Student: Which surface of the target does this minibinder cover? The target is a UPF0033 domain-containing protein from Candidatus Lokiarchaeota.

Target sequence: MSIENLLHYKNMVIRKIDIKGQLCPLTFVYTKLALEELNKDDLLEVELDFLPAIKNIPENCKRQGLAELVEVRELNKNRDIYELVLKKL

Starting binder: MELKHLATVKFENGRSLDVKYYRNKKKRTVFIFDSDNPDGDFVEKEFSPNASEEELKKFIEDEAKKVDDDITKLDFKLN

Folding the sequences together gives this model.
Amino acid sequence: MSIENLLHYKNMVIRKIDIKGQLCPLTFVYTKLALEELNKDDLLEVELDFLPAIKNIPENCKRQGLAELVEVRELNKNRDIYELVLKKL
Amino acid sequence: MELKHLATVKFENGRSLDVKYYRNKKKRTVFIFDSDNPDGDFVEKEFSPNASEEELKKFIEDEAKKVDDDITKLDFKLN
């Protein structure tokens, strides 16, 4: 295993944003602005409480080639709090 | 990261646009949202970080006129 491979595996950046209280289209706008600050393969964690954004954000990211959806996390179902994990393309 | 209010545009027919503003060291971005169609497409334009207020205001006015020529109010405030 080369030194380059070890450095690569440790170069991943994880950034977090909280967009609870936001509605579409601002949910996507904030996500896009955050992704623009990341490098390829970095992760963005997006905490939200507007349920339609769970599908809207990944769909728009795919359409614009911004990111892939890696995971949807249910943080508090009773309060509609979810977290999306997106990988920057 | 925070979008700031930049302008409200109102038309004679009761429609309105909500204009928001984002900036960082590399750019200034103007977003124009249709208050009467929040699920629809929005306008987004990037400007130089040195773009003047007049340049931003002219863009907003030009985009608003594509919606309707009968603008009754355009409150512009860049902080």
């Amino acid at each position: 295993m080369s030194i380059e491979n070890l450095l690569h595996y440790k170069n991943m950046v994880i950034r977090k944003i909280d967009i609870k209280g936001q509605l579409c289209p601002l949910t996507f706008v904030y996500t896009k602005l955050a992704l623009e600050e990341l490098n390829k393969d970095d992760l963005l964690e997006v905490e939200l409480d507007f349920l339609p954004a769970i599908k809207n954000i990944p769909e728009n990211c795919k359409r614009q080639g911004l990111a892939e959806l890696v995971e949807v996390r249910e943080l508090n179902k009773n309060r509609d709090i979810y977290e999306l994990v997106l990988k920057k393309l | 990261m925070e979008l700031k209010h930049l302008a409200t545009v109102k038309f004679e027919n009761g429609r309105s646009l909500d204009v928001k503003y984002y900036r960082n060291k590399k750019k200034r971005t103007v977003f124009i949202f249709d208050s009467d169609n929040p699920d629809g497409d929005f306008v987004e334009k990037e400007f130089s970080p040195n773009a003047s207020e007049e340049e931003l205001k002219k863009f907003i006015e030009d985009e608003a006129k594509k919606v309707d020529d009968d603008i009754t109010k355009l409150d512009f405030k860049l902080n």

Tutor: Mainly one helix, largely hydrophobic from Pro25 to Ala34, with charges at Lys32, Glu36 and Glu37. All structures and outcomes here are computed rather than measured, so real binding may differ. Each mutant is compared with the template, the best design so far.

Student: Does Glu2Lys/Phe31Met/Phe42Leu weaken binding?

Tutor: Yes, greatly, the prediction says. In the template, Glu2 grazes target Tyr30, Phe31 covers target Val29 and Leu33, and Phe42 covers target Pro25, Phe28 and Val29. The mutant cannot be placed reliably. Losing both rings may matter, but no substitution is isolated.

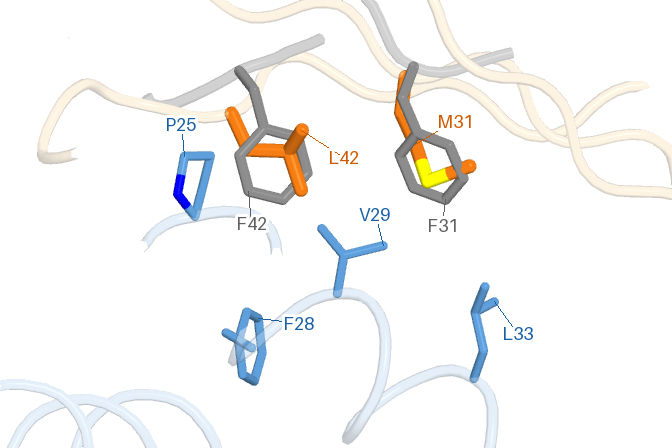
Phe42Leu/Phe31Met, with old side chains gray, new ones orange, and target Pro25, Phe28, Val29 and Leu33 blue. Dashes in these pictures mark polar contacts in a single prediction; the discussion ignores those that don't recur across predictions.

Student: Is Met1Leu/Lys20Met/Phe31Tyr deleterious to binding?

Tutor: No, it is predicted to be neutral. Leu1 keeps target Tyr30 and Leu33 but loses Ala34, Met20 gives up a faint touch on target Leu26, and Tyr31 keeps only target Val29. Binder Tyr22 also loses its hydrogen bond to target Glu37, apparently at little net cost.

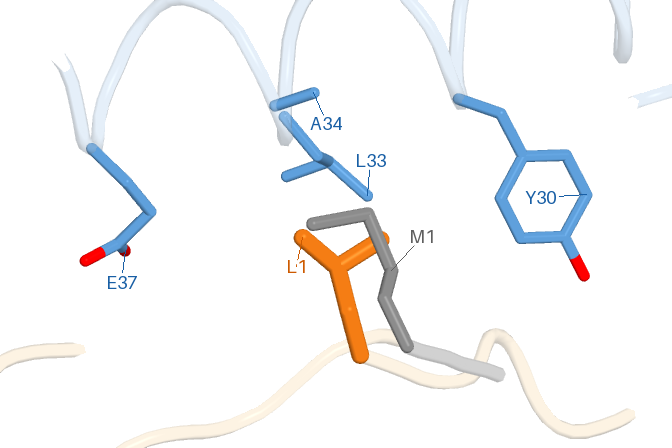
Met1Leu beside target Tyr30, Leu33, Ala34 and Glu37.

Student: Will the target be bound less tightly after Lys20Arg?

Tutor: No, about equally tightly, as modelled. Either positive side chain on strand 2 only brushes target Leu26.

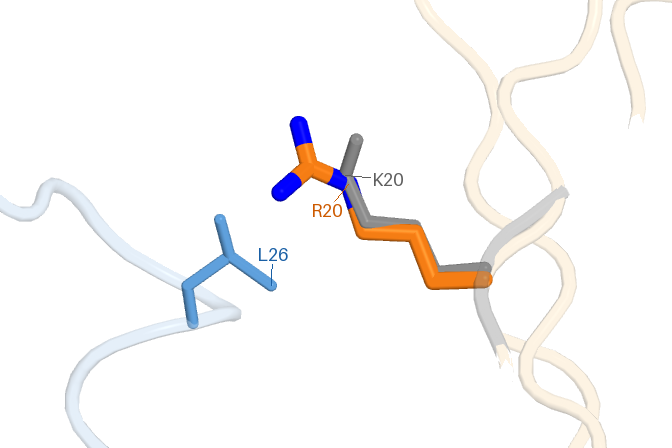
Lys20Arg beside target Leu26.

Student: Is it true that Phe31Tyr/Pro38Phe/Glu44Arg would leave binding unaffected?

Tutor: No, predicted binding drops sharply, and no dependable complex emerges. Pro38 only skims target Cys24 and Pro25, and Tyr31 is tolerated in another combination. That casts suspicion on Arg44, which replaces a salt bridge to target Lys32 with a like charge.

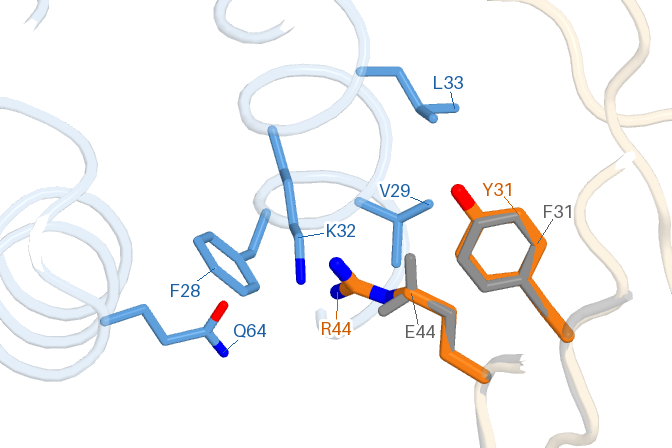
Phe31Tyr/Glu44Arg laid onto the template's pose, with target Phe28, Val29, Lys32 and Leu33.

Student: Does Phe31Leu/Phe42Met/Glu46Asp make a better or a worse binder?

Tutor: A worse one, by prediction. Leu31 loses target Leu33, Met42 loses target Phe28, and binder Leu3 loses its backbone hydrogen bond to target Tyr30. Asp46 avoids the like charge of target Glu36, but thinner packing probably outweighs that relief.

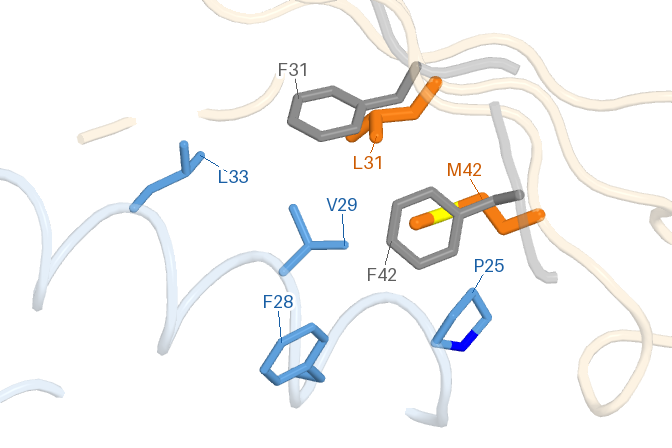
Phe42Met/Phe31Leu beside target Pro25, Phe28, Val29 and Leu33.

Student: What does Leu3Val/Tyr22Leu/Pro38Trp do to affinity?

Tutor: It greatly reduces predicted affinity. The template's Leu3 rests on target Val29 and Tyr30, while Tyr22 reaches target Leu33 and Glu37. Shorter replacements may leave gaps, but the mutant's placement is too uncertain to tell.

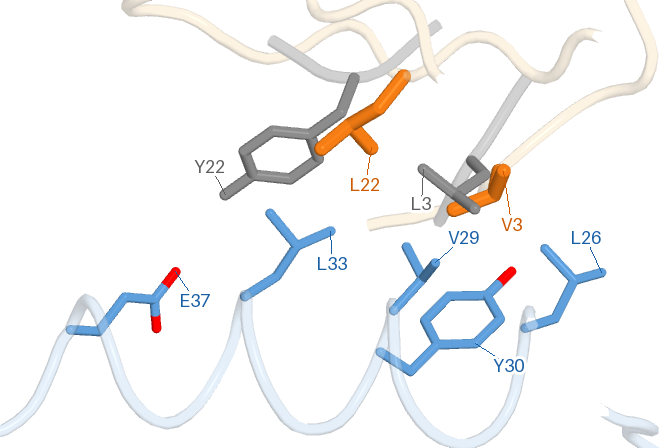
Leu3Val/Tyr22Leu beside target Val29, Tyr30, Leu33 and Glu37.

Student: Does Thr29Lys weaken binding?

Tutor: No, it strengthens predicted binding. Thr29, on strand 3, has no lasting target contact, whereas the longer, positive lysine forms a salt bridge with target Glu36. Binder Asn24 gains a hydrogen bond to target Glu37, and binder Glu46 no longer crowds target Glu36. This becomes the template.

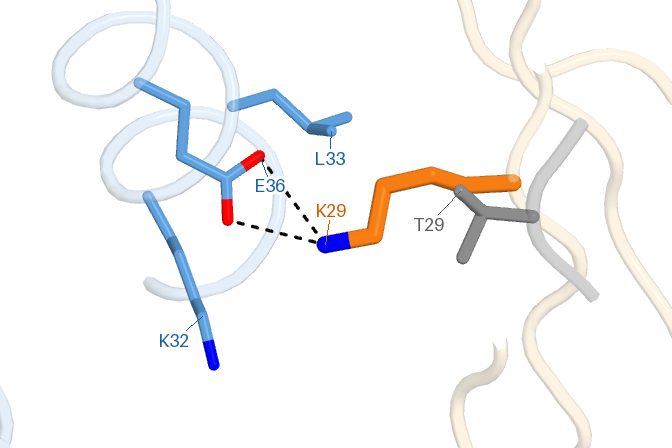
Thr29Lys beside target Lys32, Leu33 and Glu36.

Student: Is Ile60Val deleterious to binding?

Tutor: No, it is computed to be advantageous, and is carried forward. Neither side chain reaches the target steadily from the binder's helix, and binder Lys20 loses its packing against target Leu26. The contacts don't explain the gain.

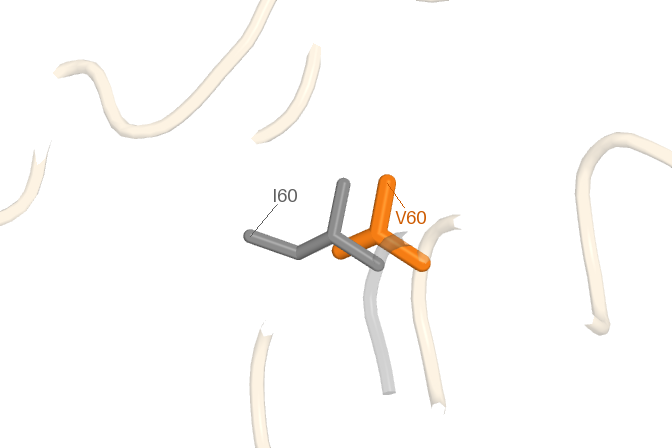
Ile60Val, with no target residue near enough to draw.

Student: Will the target be bound less tightly after Glu2Gln/Lys27His/Glu44Asp?

Tutor: Yes, far less tightly, as modelled. Gln2 loses a glancing contact with target Tyr30, while Asp44 still pairs with target Lys32. Mostly uncharged His27 forfeits the salt bridge to target Glu36, which binder Glu46 approaches again. Poorer charge matching probably contributes, alongside lost packing on target Leu26 and Leu33.

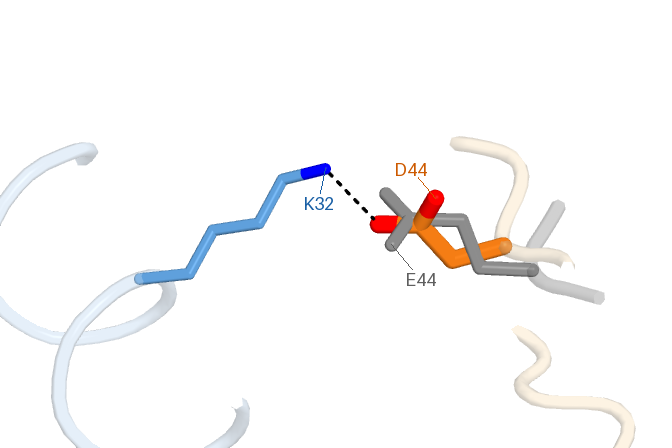
Glu44Asp beside target Lys32.

Student: Is it true that Lys27His/Lys29Arg/Asp41Glu would leave binding unaffected?

Tutor: No, binding is expected to drop. Arg29 preserves a salt bridge to target Glu36, but His27 loses one, and Glu41 lacks aspartate's bridge to target Arg63. Either loss could matter.

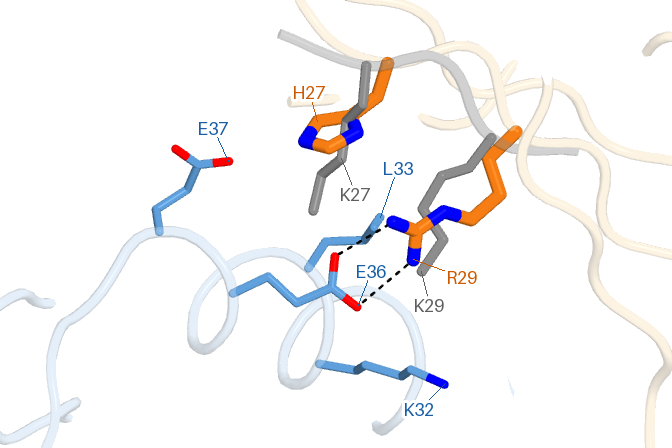
Lys29Arg/Lys27His beside target Lys32, Leu33, Glu36 and Glu37.

Student: Does Lys29Thr make a better or a worse binder?

Tutor: A worse one, by prediction. The reversal removes a salt bridge to target Glu36 and brings binder Glu46 near that acid again, supporting the value of a positive charge here.

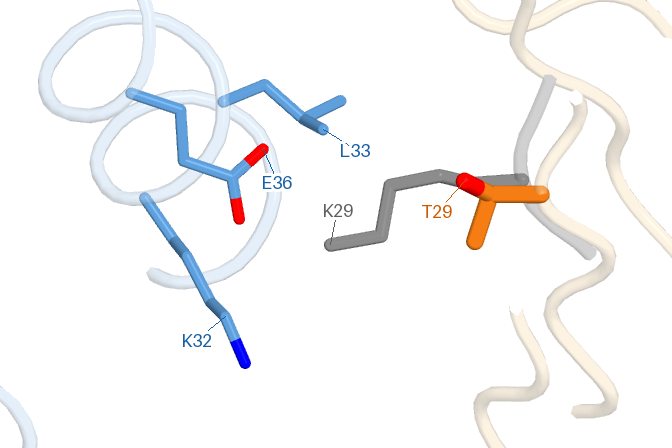
Lys29Thr beside target Lys32, Leu33 and Glu36.

Student: What does Asn24His/Phe31Trp/Phe42Trp do to affinity?

Tutor: It reduces computed affinity. His24 loses the hydrogen bond to target Glu37. The tryptophans cover the same target residues as the phenylalanines, while binder Leu3 loses target Val29, so their extra bulk may disturb neighbouring packing.

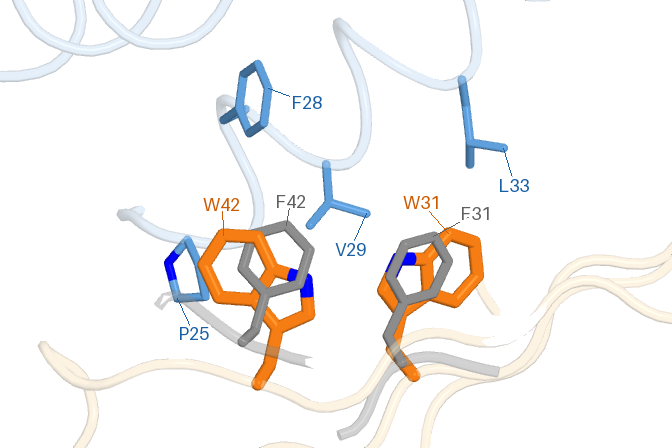
Phe42Trp/Phe31Trp beside target Pro25, Phe28, Val29 and Leu33.

Student: Does Glu12Lys weaken binding?

Tutor: No, predicted binding looks unaffected. This loop position makes no persistent target contact with either charge.

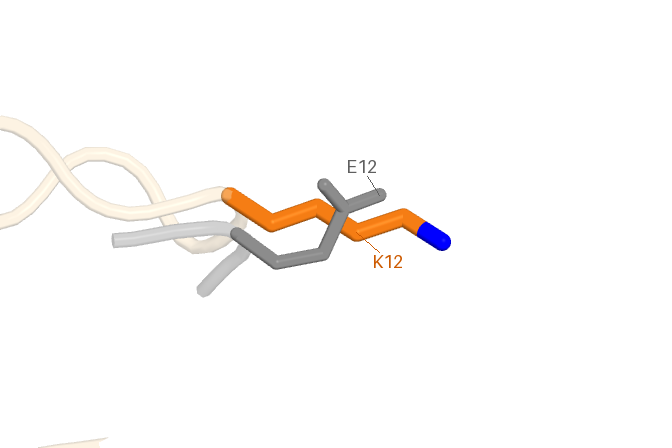
Glu12Lys, with no target residue near enough to draw.

Student: Is Phe33Tyr/Asn37Trp/Lys73Ser deleterious to binding?

Tutor: No, it is predicted to be advantageous, and becomes the template. Tyr33 keeps target Pro25 and Leu26 but loses Val29; binder positions 37 and 73 have no steady partners before or after. Binder Lys20 regains target Leu26, and binder Lys29 escapes the like charge of target Lys32. These shifts may help, but no single substitution earns the credit.

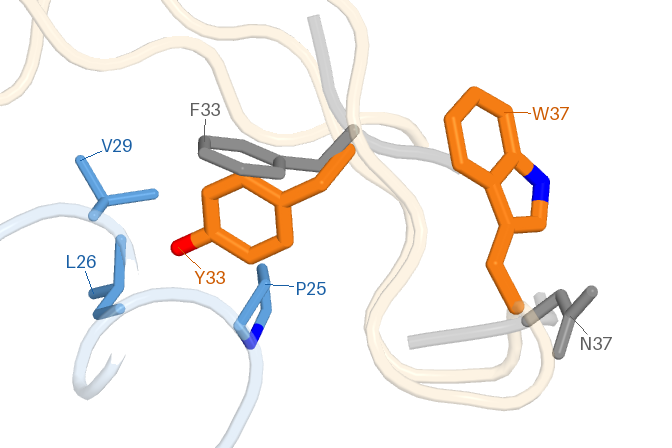
Phe33Tyr/Asn37Trp with target Pro25, Leu26 and Val29.

Student: Will the target be bound less tightly after Leu3Met?

Tutor: Yes, less tightly, as modelled. Leu3 nestles against target Val29, Tyr30 and Leu33. Methionine keeps only Tyr30 and loses the backbone hydrogen bond to it, suggesting that leucine's shape matters beyond its hydrophobicity.

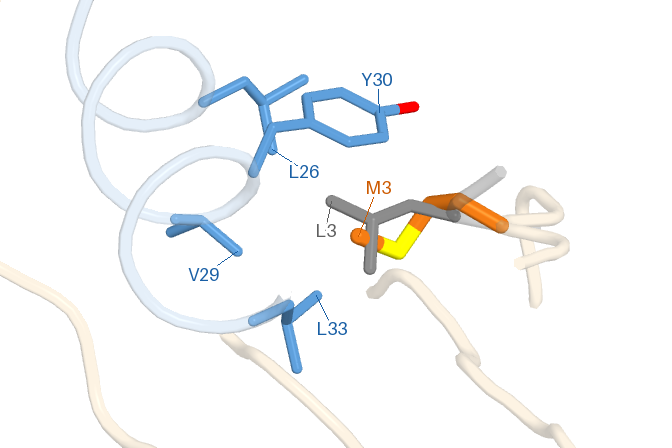
Leu3Met beside target Leu26, Val29, Tyr30 and Leu33.

Student: Is it true that Leu3Val/Tyr22Gly/Asp41Leu would leave binding unaffected?

Tutor: No, predicted binding falls steeply. Val3 trades target Leu33 for Leu26 and loses the backbone hydrogen bond, Gly22 scarcely reaches target Leu33, and Leu41 loses a light touch on target Pro25. The binder shifts, perhaps for lack of packing, breaking its Asn24 and Lys27 links to target Glu37 and Glu36.

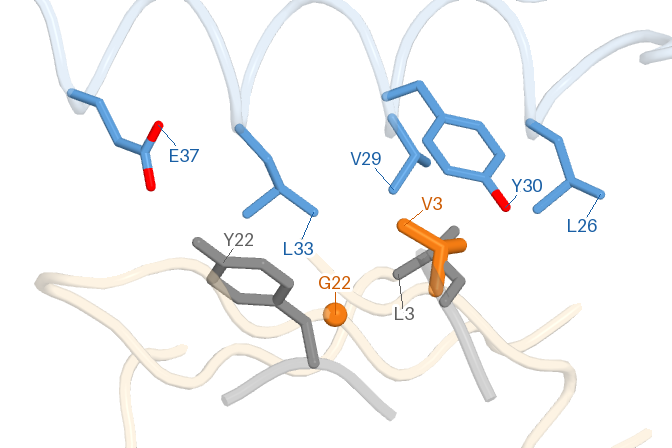
Leu3Val/Tyr22Gly beside target Leu26, Val29, Tyr30 and Leu33.

Student: Which design is best overall?

Tutor: The one carrying Thr29Lys/Phe33Tyr/Asn37Trp/Ile60Val/Lys73Ser, predicted to bind far better than the start: MELKHLATVKFENGRSLDVKYYRNKKKRKVFIYDSDWPDGDFVEKEFSPNASEEELKKFVEDEAKKVDDDITSLDFKLN

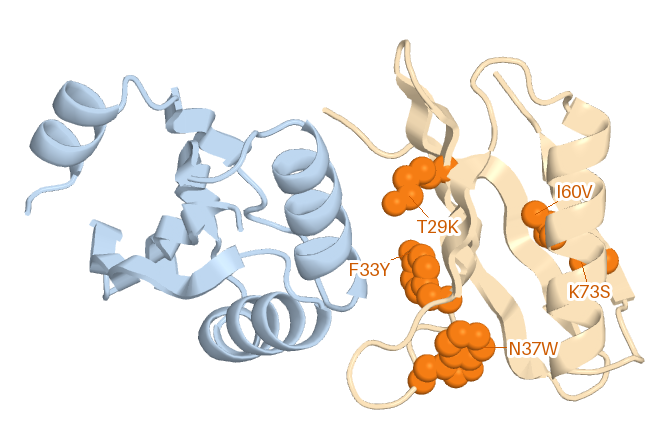
The final complex, with target pale blue, binder pale orange and substituted side chains as orange spheres.

Student: So what does this target want from a binder?

Tutor: The predictions favor close hydrophobic cover of its helix: binder Met1 and Leu3 around target Tyr30, and aromatic rings at binder positions 22, 31, 33 and 42 over target Pro25 to Leu33. Alongside, they favor complementary polar partners: binder Lys27 and Lys29 for target Glu36, Asn24 for target Glu37, and Glu44 for target Lys32.

Binder Leu3 and Lys29 have the clearest support, from single substitutions. On the less certain evidence of combined ones, the predictions favor avoiding ring removal at binder positions 22, 31 and 42, tryptophans at 31 and 42, histidine at 24 or 27, and a positive charge at 44.